Side-chain swaps in a minibinder against an Alternaria TUDOR domain protein

The target was the hypervirulence associated protein TUDOR domain-containing protein from the Alternaria alternata complex.

Target sequence: MSSQATIPEGERKKANVARDANAAERVAGFKVGDKVKMKVIESLEDGSTRTSFRTFTISTAHDNGLRWVYQLSNSEGSLHEDGARFPETELKAA

Starting binder: EEEEEENDDENPDDDRILIRRFLVAVIEFINEFIRLIRELRNGEISERGLREALKRLRMLFRRVIKRFRFIVNRIIRRIRRRLERRNGEEEQ

Modelled complex:
Amino acid sequence: MSSQATIPEGERKKANVARDANAAERVAGFKVGDKVKMKVIESLEDGSTRTSFRTFTISTAHDNGLRWVYQLSNSEGSLHEDGARFPETELKAA
Amino acid sequence: EEEEEENDDENPDDDRILIRRFLVAVIEFINEFIRLIRELRNGEISERGLREALKRLRMLFRRVIKRFRFIVNRIIRRIRRRLERRNGEEEQ
Repeated sequence: MSSQATIPEGERKKANVARDANAAERVAGFKVGDKVKMKVIESLEDGSTRTSFRTFTISTAHDNGLRWVYQLSNSEGSLHEDGARFPETELKAA
Repeated sequence: EEEEEENDDENPDDDRILIRRFLVAVIEFINEFIRLIRELRNGEISERGLREALKRLRMLFRRVIKRFRFIVNRIIRRIRRRLERRNGEEEQ
């Protein structure tokens, strides 16, 4: 009787359940080259803020262990905020 | 390229966005710091590699601080505005 396989199987199921939950949250919604819109919130010279929606192109996609995050390029080809990464929930397909 | 401008320092949706962006920067900094510690422990980093890792960590930390200060300054402006309105009502 393979009773020893049961114990390791139980531990693997527990780990698989945690991984399955993370895998479901970690399905990338965008790929490199996609055009997206994102809200930009910036400080003005007088210390107040301005919001705008700007169009970017996905430059990279990375799974940081909790969610997909993306580096964005502007129309001139430069990385927005020097290559800062932005979570998927802030992006909309353009 | 589309651009819309909204001047609303008290929008709670923008607060959530700013906090989430701050937390993403914190996570990125922590992940890079842990990666460096592991490489140091394993003896698998060169002098050049260490110098580059410290440069990346410094940049990431500056980003964390910049985003934190943005949020704090936004809160301070909100409080200041509310105090000014209260004082104006008391003078009438």

All structures and changes in binding were computed, not measured.

Mutant 1. In terms of binding, D14N with R77A presumably left the binder on par with the running best, still the starting design. In the binder's first helix, N14 traded a salt bridge to target K39 for a hydrogen bond and stayed against target I41. In the second, A77 lost arginine's hold on target G47 and S48. Neither charge seemed essential.

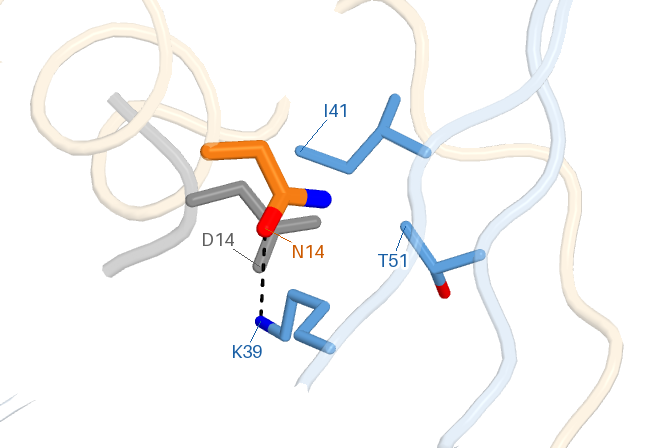
D14N beside target K39, I41 and T51, with the old side chain gray, the new one orange and target residues blue. Dashes in these pictures mark polar contacts in a single prediction; the discussion ignores those that don't recur across predictions.

Mutant 2. The E2Q and L18Y variant was predicted to bind far less strongly than the running best. Binder E2, in the N-terminal loop, had only grazed target F53 and R54, while L18 in the first helix had rested on target I41. The mutant could not be placed reliably, so crowding by the larger tyrosine was only a guess.

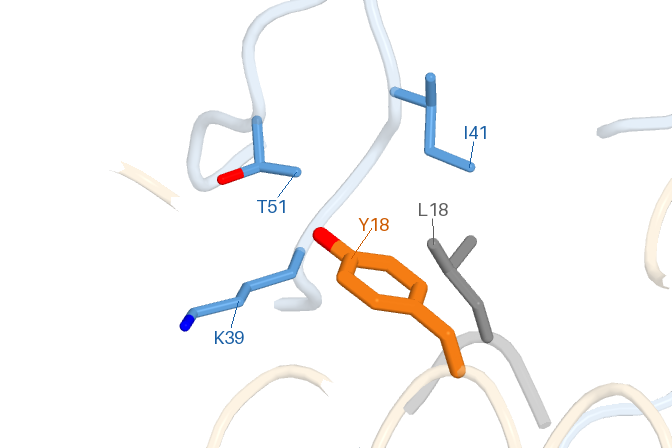
L18Y near target K39, I41 and T51.

Mutant 3. In predicted binding, F70Q with R74S was a step backward from the running best. In the binder's second helix, F70 had covered target I41, E42, S43 and T49, whereas Q70 merely brushed I41 and S43. Binder S74 lost arginine's hydrogen bond to target T49. Either the lost aromatic surface or the shorter reach could have been responsible.

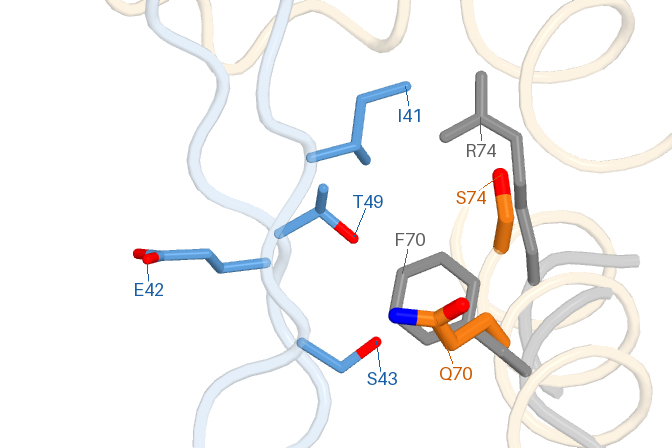
F70Q and R74S with target I41, E42, S43 and T49.

Mutant 4. E28D with N31Q was computed to be favorable for binding, and the pair became the running best. Both sat in the binder's first helix. The shorter D28 kept the salt bridge to target R85 and now nestled against it. Binder N31 had lacked a steady partner, but the longer Q31 hydrogen-bonded to target H62 and the N64 backbone. Binder V24 also settled against target V69 and R85, and binder I27 against target N64. The fit appeared snugger, though neither swap could be credited alone.

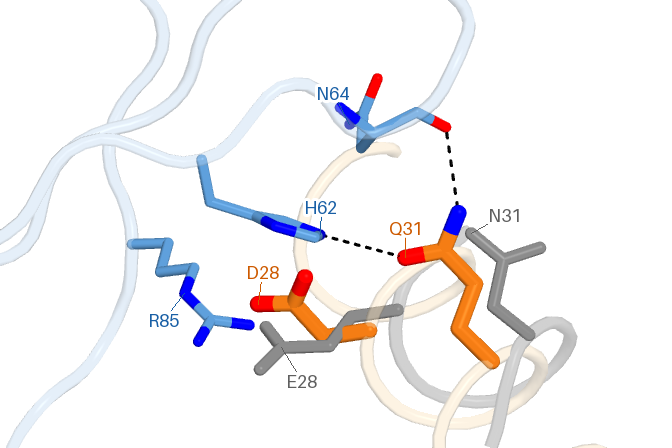
N31Q and E28D with target H62, N64 and R85.

Mutant 5. E5W with D8I presumably made the binder neither superior nor inferior to the running best. In the binder's loop, W5 spread over target V40, E42 and R50 through S52, while I8 skimmed target T49 as aspartate had. The backbone hydrogen bond to target T51 shifted from binder position 5 to E6, and binder E3 lost its bond to target F53. The rearrangement may have offset the added surface.

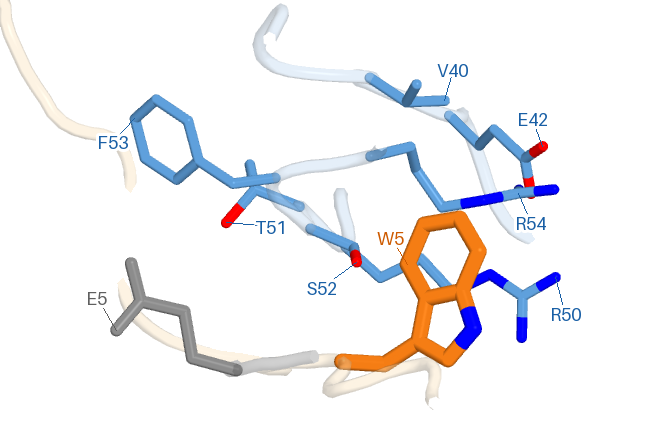
E5W among target V40, E42 and R50 through R54.

Mutant 6. The E4D and E5A variant was expected to bind about as strongly as the running best. Binder D4 drew back from target S52, and A5 leaned on target R50 instead of pairing with the T51 backbone. These loop contacts seemed to matter little.

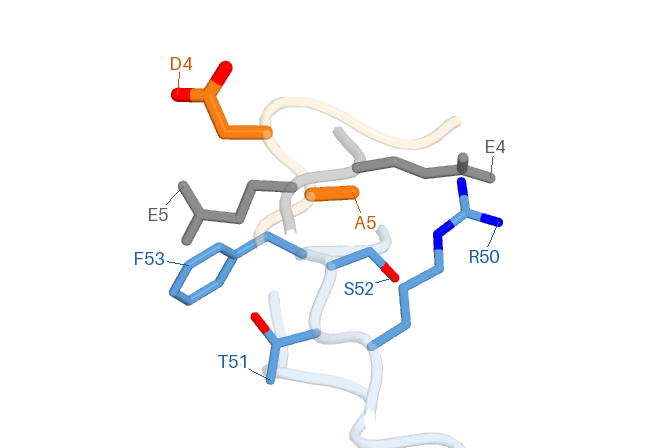
E5A and E4D alongside target R50 through F53.

Mutant 7. For modelled binding, E2N with L18Y was a large step backward from the running best. Binder N2 lost glutamate's salt bridge to target R54, and the loop's backbone bonds to target T51 and F53 disappeared. Binder Y18 still met target I41, but binder D14 no longer did. Tyrosine was a shared suspect with mutant 2, although both mutants also removed the charge at binder position 2.

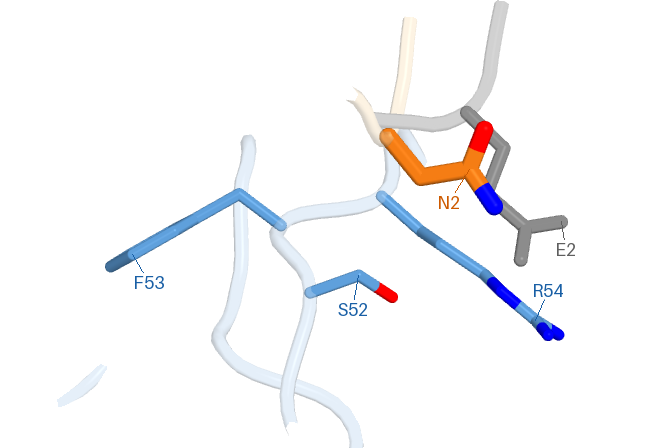
E2N near target S52, F53 and R54.

Mutant 8. E4S with R63Y came out as unfavorable for predicted binding. Binder S4 let go of target S52. In the second helix, R63 had hydrogen-bonded to the backbone of target E81; Y63 bonded to that of D82 instead and lay against G83 and A84. Binder V24 and I27 lost their contacts with target V69, R85 and N64, suggesting that the ring disturbed the neighboring helix's fit.

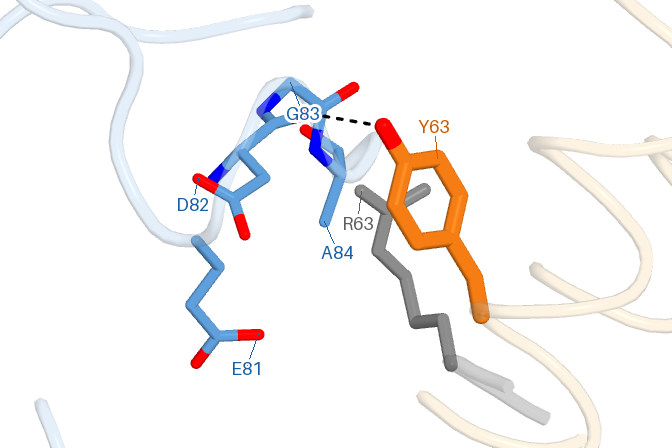
R63Y beside target E81 through A84.

Mutant 9. R20M with Q31R presumably put binding on par with the running best. In the binder's first helix, M20 replaced a positive charge close to target R67 with a neutral chain lying against R67 and P87. Binder R31 kept the bond to target N64 but lost that to H62. A gain and a loss may have cancelled, or both swaps may have been neutral.

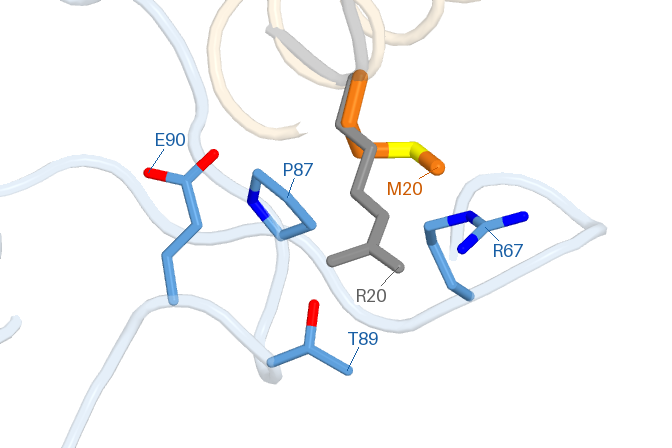
R20M with target R67, P87, T89 and E90.

Mutant 10. The E4Y and R77M variant was modelled as binding about as strongly as the running best. Binder Y4 only brushed target T51 and S52, where glutamate had rested on S52. Binder M77 still touched target G47 but lost its backbone hydrogen bond and the S48 contact. As in mutant 1, this arginine looked dispensable.

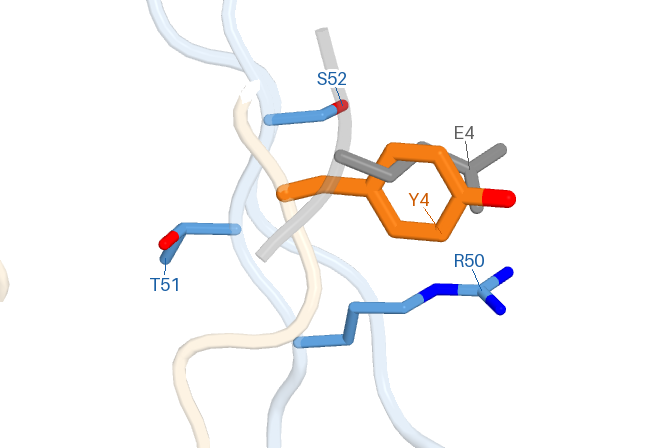
E4Y near target R50, T51 and S52.

Mutant 11. In predicted binding, E4P with R63Y was a setback relative to the running best. Binder P4 lay against target R50 rather than S52, and Y63 touched target E81 and A84 without arginine's hydrogen bond. Binder V24 and I27 again slipped off target R85 and N64. Since position 4 had tolerated other swaps, tyrosine was the likelier cause.

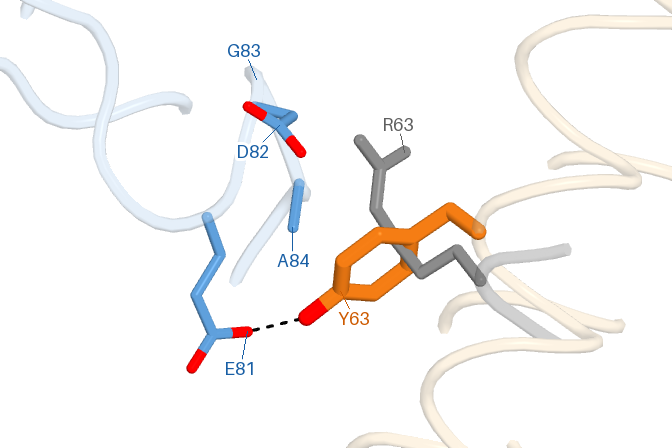
R63Y against target E81 through A84.

Mutant 12. R21A with Q31H was computed to be strongly unfavorable for binding, and no dependable docking emerged. Midway along the binder's first helix, R21 had hydrogen-bonded to the backbone of target K39, rested on F86 and formed a salt bridge with E90. Alanine could supply little of that, making it the leading suspect, though binder H31 may also have upset glutamine's bonds to target H62 and N64.

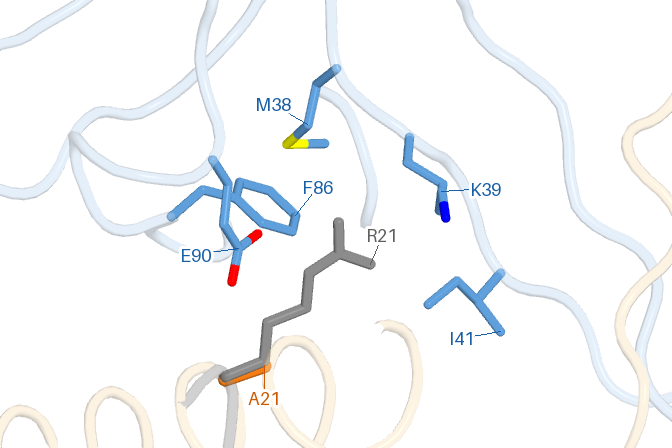
R21A, laid onto the earlier design's pose, with target M38, K39, I41, F86 and E90.

Mutant 13. D14S with R67Y presumably made the binder far inferior to the running best in binding. Binder S14 left target K39 and I41 for a hydrogen bond to T51. In the binder's second helix, Y67 hydrogen-bonded to target E81 in place of a salt bridge. Losing either the I41 contact or that charge pair could have been costly.

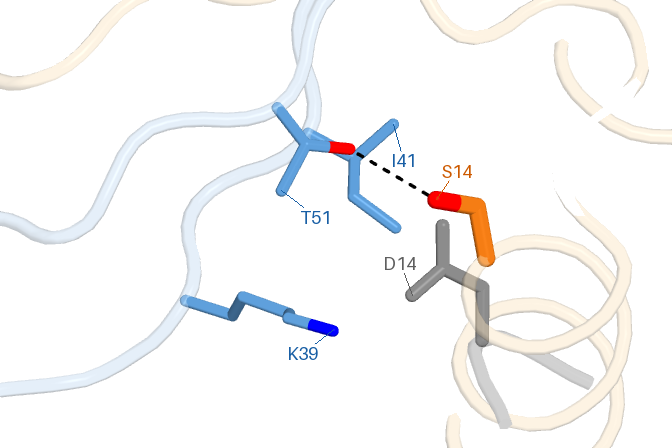
D14S beside target K39, I41 and T51.

Mutant 14. The D14I and R20M variant was predicted to bind more strongly than the running best, and replaced it. Binder I14 gave up the salt bridge to target K39 and fitted against I41 and T51, a strand surface plausibly suited to a branched nonpolar chain. Binder M20 again removed the like charge near target R67. Binder D8 gained contacts with target T49 and T51, while the loop's backbone bonds to target T51 and F53 were lost. Mutant 9 hinted that I14 mattered, but its Q31R could have masked a benefit from M20.

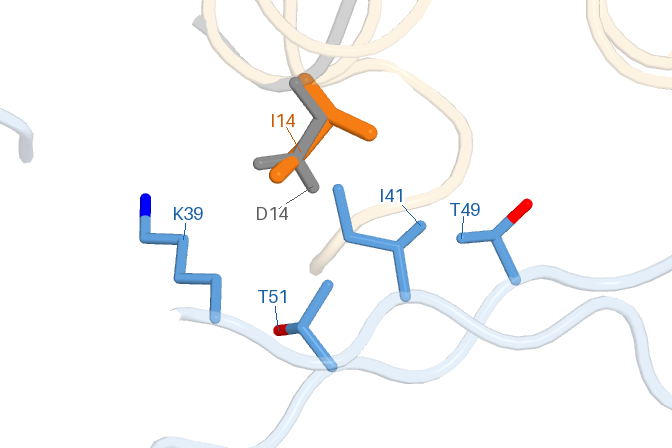
D14I with target K39, I41, T49 and T51.

Mutant 15. In expected binding, D9N with R80I was neither a gain nor a loss relative to the running best. In the binder's loop, N9 kept aspartate's contact with target S48 and its bond to the T49 backbone, which evidently needed no charge. Binder position 80, in the second helix, had no lasting target contact before or after.

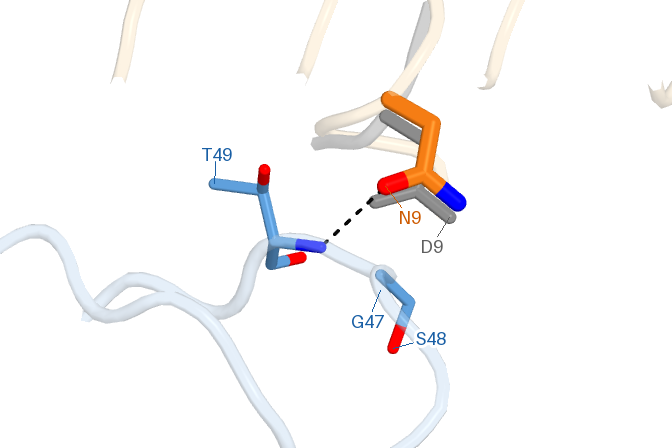
D9N near target G47, S48 and T49.

Mutant 16. M20K with Q31R was unfavorable for predicted binding. Binder K20 stayed on target P87 and hydrogen-bonded to T89, but lost methionine's contact with target R67. Binder R31 held target N64 as glutamine had. Since Q31R had accompanied M20 without a net loss in mutant 9, the restored positive charge at position 20 was the more plausible cause.

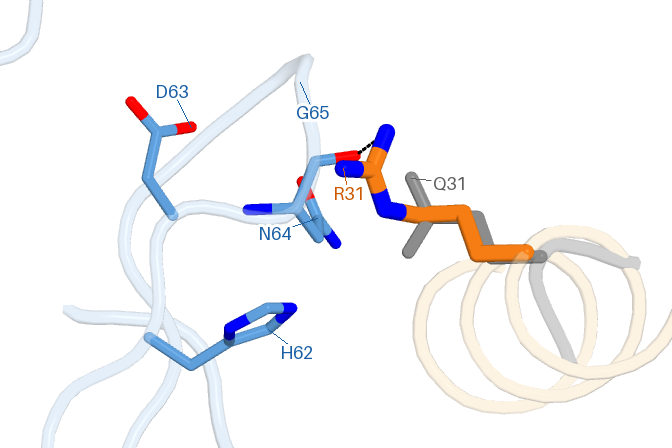
Q31R beside target H62 through G65.

The best design overall was mutant 14, carrying D14I, R20M, E28D and N31Q. It was predicted to bind far better than the start, with a confidently modelled interface.

Final binder: EEEEEENDDENPDIDRILIMRFLVAVIDFIQEFIRLIRELRNGEISERGLREALKRLRMLFRRVIKRFRFIVNRIIRRIRRRLERRNGEEEQ

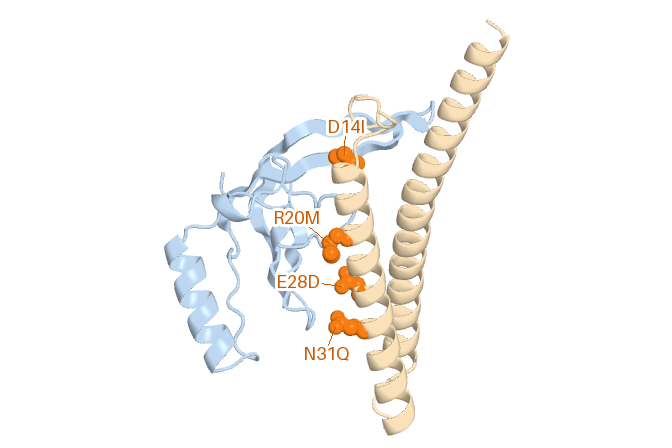
The final complex, with the target pale blue, the binder pale orange and side chains differing from the start as orange spheres.

Although every swap was tested in a pair, the predictions favored nonpolar cover around target I41, from binder I14, I17, L18 and F70, and a neutral methionine at binder position 20 beside target R67 and P87. They favored arginines at binder position 21, for target K39, F86 and E90, and at 63 and 67, around target E81. Binder V24, I27, D28 and Q31 completed the interface near target R85 and N64, where a short acid paired with a longer amide did best. Binder positions 4, 5, 8, 9, 77 and 80 tolerated change. The predicted losses argued against tyrosine at binder position 18, 63 or 67, lysine at 20, serine at 14, alanine at 21, and replacing F70 and R74 together with smaller polar residues.